# Mutating a helical minibinder against ferrous iron efflux protein F

This site on ferrous iron efflux protein F, from Enterobacteriaceae, posed a mixed chemical problem. Nonpolar side chains lay beside exposed backbone groups, with aspartate and arginines along the rim, so a binder had to cover a greasy patch while accommodating its polar surroundings. All structures and outcomes here were computed, and none was measured experimentally.

Target sequence: MRRFSPLLDRALPDEERQDIITIVTAWPGIRGAHDLRTRQSGPTRFIQIHLEMEDNLPLVQAHVIADQVEQAILRRFPGSDVIIHQDPSSVVPAAQQGFFER

Starting binder: QKIDYDKLSRKEFKKELKKRNKELKELAEELDKSSEEVSEIRKMAPNLMVDFLINDDEEYSDFAEAFERLTERLLELKEKQ

A model of the two together, with the target as the first chain:
Amino acid sequence: MRRFSPLLDRALPDEERQDIITIVTAWPGIRGAHDLRTRQSGPTRFIQIHLEMEDNLPLVQAHVIADQVEQAILRRFPGSDVIIHQDPSSVVPAAQQGFFER
Amino acid sequence: QKIDYDKLSRKEFKKELKKRNKELKELAEELDKSSEEVSEIRKMAPNLMVDFLINDDEEYSDFAEAFERLTERLLELKEKQ
């Protein structure tokens, strides 16, 4: 048995992470995505991502799109635990705040 | 003018599909989003992308033709507007 146990959390491989981005950005109404966080704990993949919705997208429509994206991720990664966040338009990206706001 | 999709690498073909999907999304923005037919087409394109990502098969021309059919249907609907 190798010393790096599968019980330790690890990020998903780059190919799988890229597939998640490809899926998310394929949907109409989504301008982009950020803060993709992935880990695998035993048999379960955990996937969390923030969606950047198009301006003027009605709230009901945004929820429908987010649900469709979640289901699409589950088609690619059956049994995963997926959390989708829709960022408010007024939120400054965390990377800019953490890096530049000094 | 016409790309032989079956001769592309998987990475190259994925890039081409992303381009086709982007163009389809832009065209669909010009159409009535409350239309059931437009709504269905808007869902079909991203699901084709998922189908491609799941399938390691190299039948790229089938995926390309499906995207082309969706684009042609949207263009027909646009002419009716």

The binder's first helix ran along the target from Asp19 to Pro28. Its second covered target Ile23 and Trp27 and reached Arg75 and Arg76. Every mutation was made in the binder, on the current lead.

## Met49→Ile

Met49, in the second helix, rested against target Ala26. The isoleucine mutant ranked higher than the starting design and became the current lead. Ile49 only grazed target Thr22 and Ala26, so the contacts did not explain the gain.

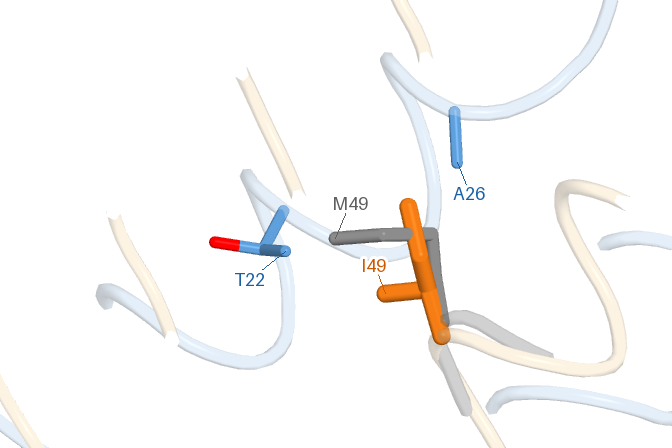
Met49→Ile beside target Thr22 and Ala26, with the old side chain gray, the new one orange and target residues blue. Only one of the repeated predictions is pictured each time, with dashes for its possible hydrogen bonds; the description keeps to bonds found in a majority of the models.

## Ile49→Leu

The lightly engaged Ile49 was exchanged for its isomer. The predicted effect was neutral, and isoleucine stayed. Leu49 settled against target Thr22 and binder Lys25 met target Trp27, suggesting that closer packing here added little.

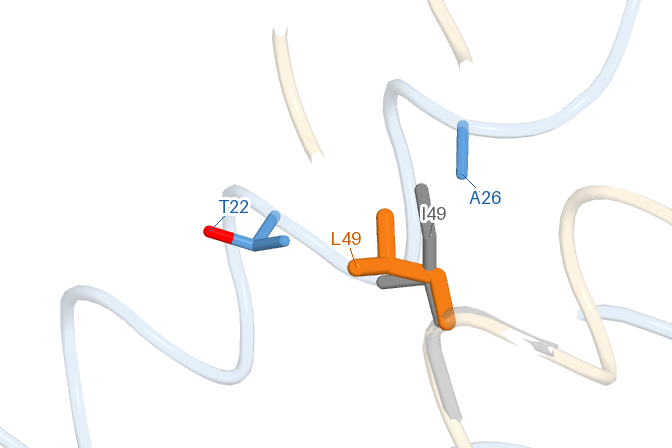
Ile49→Leu near target Thr22 and Ala26.

## Lys14→Asp, Pro46→Met, Ile54→Trp

Lys14 formed a salt bridge with target Asp19, Pro46 lay on target Ala26 and Trp27, and Ile54 leaned on target Arg75 and Arg76. The mutant scored far below the current lead and could not be placed reliably. Charge repulsion or crowding may have contributed, but the mutations could not be judged separately.

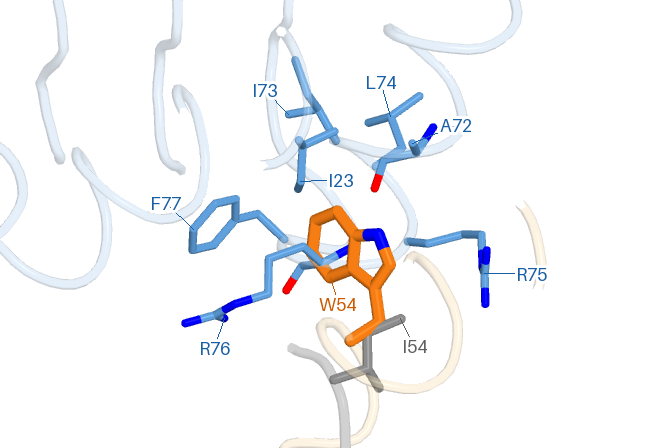
Ile54→Trp laid onto the earlier pose, near target Ile23, Arg75 and Arg76.

## Glu29→Asp, Asp51→Ala, Leu53→Ala

Glu29 sat near the like-charged target Glu54, Asp51 paired with target Arg75, and Leu53 covered target Asp19, Thr22 and Ile23. Shortening all three brought a large predicted loss. No dependable arrangement emerged, plausibly because a salt bridge and nonpolar cover were removed together.

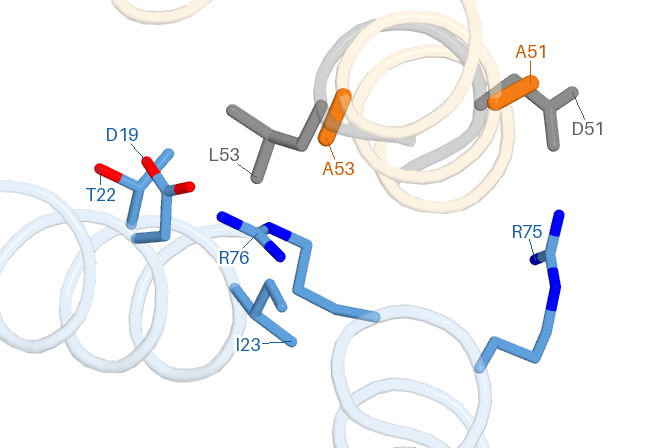
Leu53→Ala and Asp51→Ala laid onto the earlier pose, near target Asp19, Thr22, Ile23 and Arg75.

## Ile54→Tyr

Ile54, against target Arg75 and Arg76, was now mutated alone. The predicted effect was strongly negative. Tyrosine still touched both arginines, and the backbone of binder Leu53 gained a hydrogen bond to target Arg76. The contacts offered no clear cause, though the large ring may have fitted less well than a compact aliphatic group.

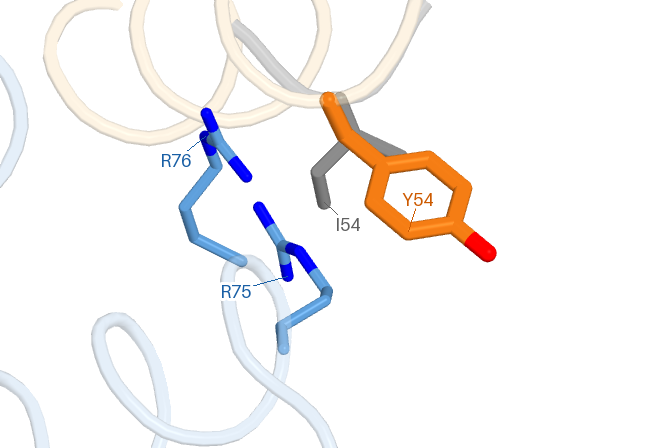
Ile54→Tyr against target Arg75 and Arg76.

## Asn47→Ile, Asp51→Tyr, Ile54→Tyr

The original residues all engaged target Arg75, by hydrogen bond, salt bridge and packing respectively, and Asn47 also touched target Trp27. This mutant ranked far lower, and its placement was uncertain. Losing the arginine's polar partners probably hurt, although Ile54→Tyr alone had already caused a large drop.

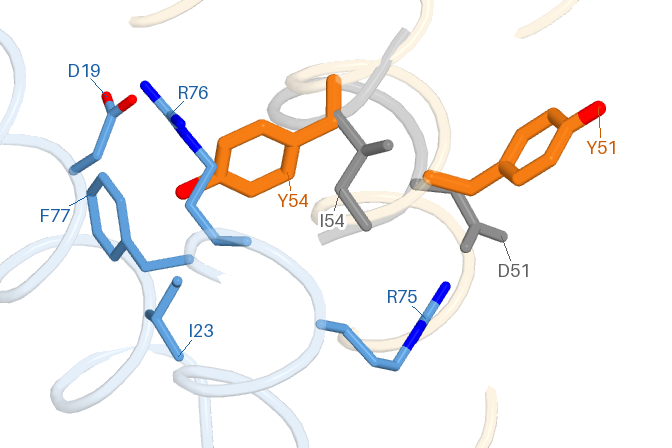
Ile54→Tyr and Asp51→Tyr laid onto the earlier pose, near target Ile23, Arg75 and Arg76.

## Arg42→Tyr, Val50→Ala, Ile54→Glu

Arg42 touched target Pro28, Val50 nestled among target Ile23, Trp27 and Arg75, and Ile54 met the arginine pair. Together the mutations were predicted to diminish binding sharply. Tyr42 still reached the proline, but Ala50 only brushed target Ala72 and Arg75, and the new glutamate lay against target Arg75 without a salt bridge. A thinner nonpolar center was a likely cause.

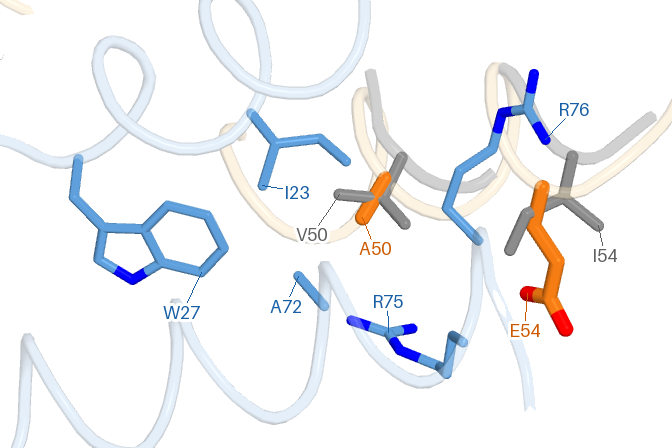
Val50→Ala and Ile54→Glu among target Ile23, Trp27, Ala72, Arg75 and Arg76.

## Asn21→Ala

Asn21, in the first helix, hydrogen-bonded to the backbone of target Ala26. The alanine mutant scored below the current lead. Ala21 had no lasting contact, binder Asn47 and Val50 slipped off target Trp27, and binder Leu53 left target Thr22. Binder Lys25 found new backbone partners, but the amide had apparently helped seat both helices.

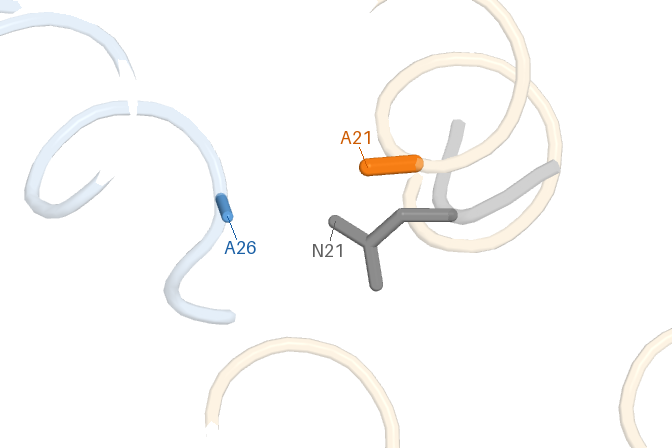
Asn21→Ala beside target Ala26.

## Lys7→Ser

Lys7 lay in a loop with no persistent target contact. Serine left the ranking essentially unchanged and was not kept. It made no lasting contact either, as expected outside the interface.

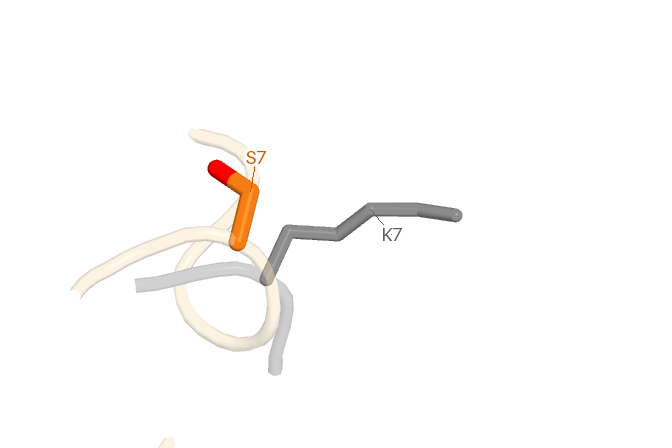
Lys7→Ser, with no target residue close enough to draw.

## Lys25→Leu, Arg42→Tyr, Leu53→Phe

Lys25 hydrogen-bonded to the backbone of target Thr25 and, like Arg42, touched target Pro28, while Leu53 covered target Asp19, Thr22 and Ile23. A large predicted loss followed. The replacements kept their packing partners, but the hydrogen bond vanished and binder Asn47 left target Trp27. The missing bond or the added aromatic bulk could have been responsible.

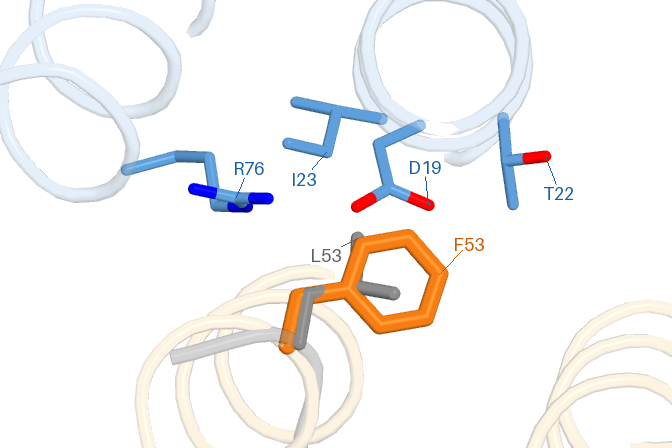
Leu53→Phe near target Asp19, Thr22, Ile23 and Arg76.

## Lys18→Leu, Glu29→Lys, Pro46→Arg

Lys18 rested on target Thr22, Glu29 lay near target Glu54, and Pro46 sat against target Ala26 and Trp27. The mutant ranked much lower. Leu18 and Arg46 kept their positions' partners, but the binder shifted, and its Asn21 and Asn47 lost their hydrogen bonds to the target. A long arginine in proline's place may have displaced it, outweighing any relief of charge repulsion.

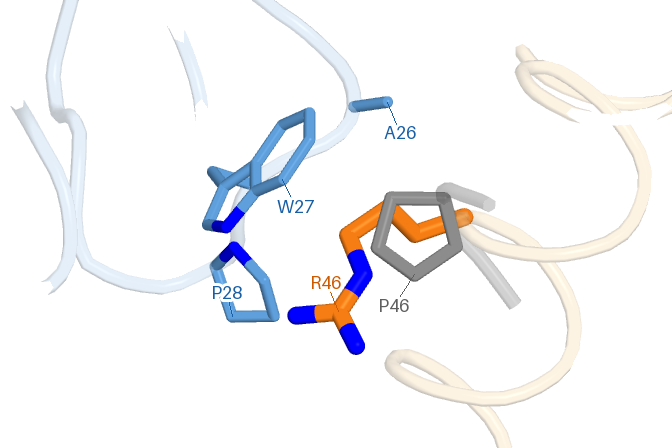
Pro46→Arg beside target Ala26, Trp27 and Pro28.

## Arg42→Lys, Pro46→Ile, Ile49→Val

Arg42 and Pro46 together covered target Ala26 through Pro28, while Ile49 skimmed target Thr22 and Ala26. The combination scored far below the current lead, with no trustworthy binding geometry. Replacing proline was the least conservative change and a plausible cause, but it was not tested alone.

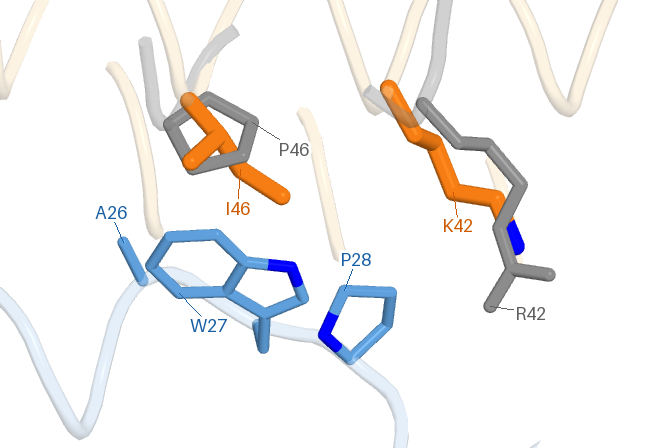
Pro46→Ile and Arg42→Lys near target Ala26, Trp27 and Pro28.

## Leu53→Ile

Leu53 lay across target Asp19, Thr22 and Ile23. Isoleucine ranked about level, so leucine remained. Ile53 kept the same partners, suggesting that a similarly sized aliphatic group sufficed. Extra packing elsewhere, including binder Lys43 on target Gln68, brought no net benefit.

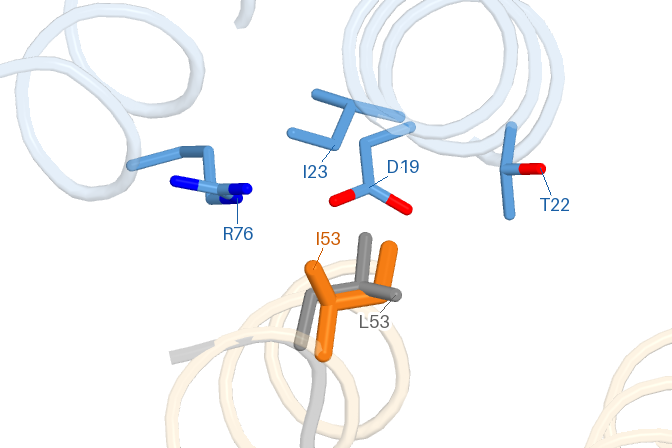
Leu53→Ile near target Asp19, Thr22, Ile23 and Arg76.

## Glu29→Ala, Pro46→Asn, Ile49→Arg

Glu29 neighbored target Glu54, Pro46 contacted target Ala26 and Trp27, and Ile49 lightly met target Thr22 and Ala26. The predicted effect was heavily negative. Arg49 reached target Thr22 and paired with target Glu101, but Asn46 missed target Trp27. The binder also moved, breaking contacts at its Lys18, Asn21 and Arg42. The new salt bridge apparently could not compensate.

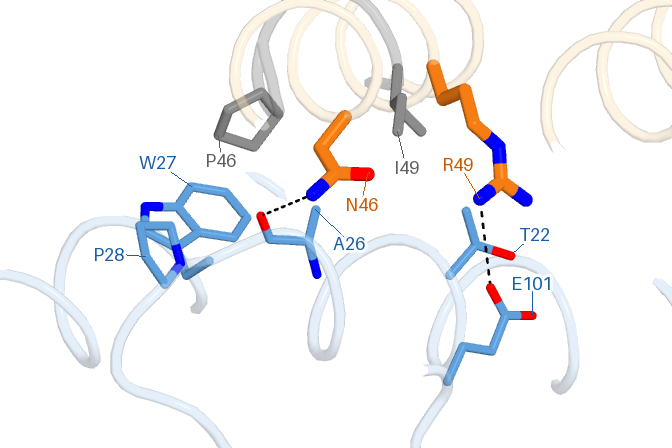
Pro46→Asn and Ile49→Arg near target Thr22, Ala26, Trp27 and Glu101.

## Asp51→Trp

Asp51 supplied the salt bridge to target Arg75. Tryptophan alone was predicted to diminish binding greatly. It found no stable partner, and binder Asn47 lost hold of target Trp27 and Arg75. The carboxylate had probably both balanced the arginine's charge and positioned it for neighboring contacts.

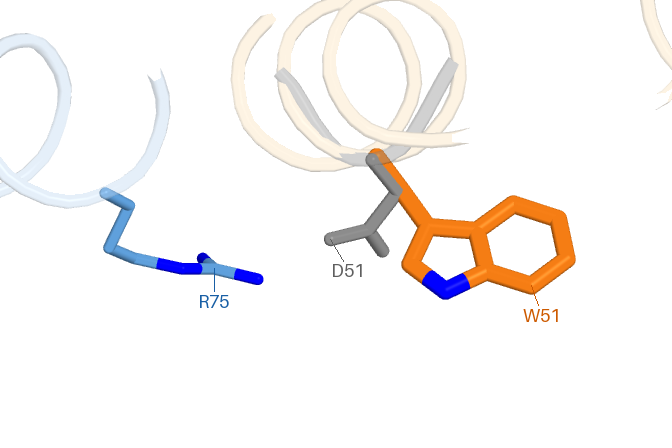
Asp51→Trp beside target Arg75.

## Asn21→Leu, Glu29→Asp, Arg42→Ser

Asn21 bonded to the backbone of target Ala26, Glu29 sat near target Glu54, and Arg42 leaned on target Pro28. This mutant ranked lower. Leu21 touched the alanine but could not hydrogen-bond, and binder Asn47 disengaged. New salt bridges, including binder Asp29 to target Arg31, did not make up the difference. As with Asn21→Ala, the missing amide was a possible cause.

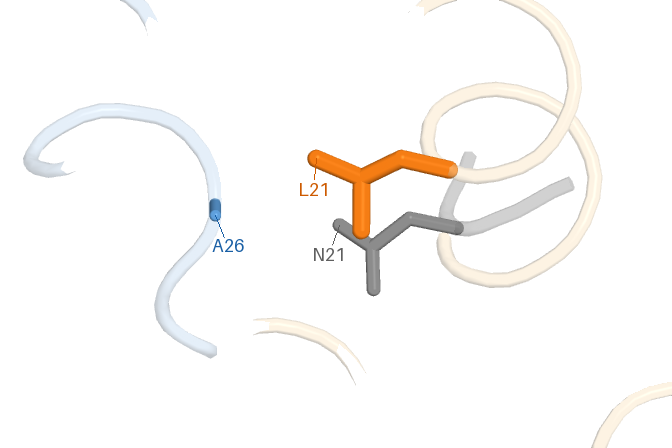
Asn21→Leu beside target Ala26.

## Lys14→Leu, Arg20→Ala, Lys43→Thr

Lys14 paired with target Asp19, Arg20 had no regular target partner, and Lys43 grazed target Gln68. The result was a predicted gain, and this mutant became the current lead. Leu14 traded the salt bridge for packing against target Thr22, while contacts at the other two positions were unchanged. Added nonpolar cover may have helped, but no mutation could be credited alone.

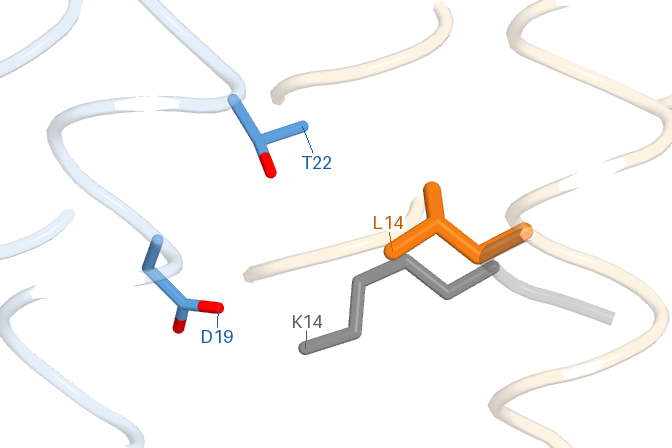
Lys14→Leu near target Asp19 and Thr22.

## The final design and the target's preferences

The best design carried Met49→Ile, Lys14→Leu, Arg20→Ala and Lys43→Thr. It ranked far above the start, and its interface was predicted with confidence.

Final binder: QKIDYDKLSRKEFLKELKKANKELKELAEELDKSSEEVSEIRTMAPNLIVDFLINDDEEYSDFAEAFERLTERLLELKEKQ

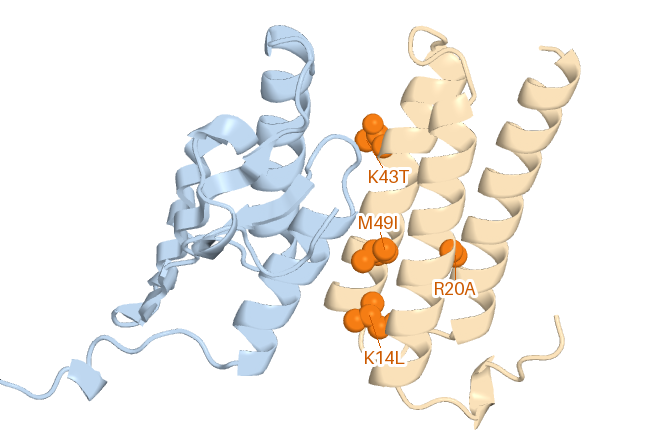
The final complex, with the target pale blue, the binder pale orange and side chains that differ from the start as orange spheres.

The predictions favored a compact nonpolar face on the binder's second helix: Pro46 and Val50 around target Trp27, leucine or isoleucine at position 53 over target Thr22 and Ile23, and Ile54 against the arginine pair. Support for Pro46 and Val50 came only from combined mutations. At binder position 49, isoleucine outranked methionine and leucine did about as well. Leu14 belonged to a favorable combination, suggesting that the salt bridge it replaced was dispensable.

They also favored specific polar partners: binder Asp51 for target Arg75, with binder Asn47 alongside, and binder Asn21 for the backbone of target Ala26. The clearest changes to avoid were tyrosine at binder position 54, tryptophan at 51 and loss of the amide at 21. Mutants that gained peripheral salt bridges while disturbing this central arrangement consistently ranked lower.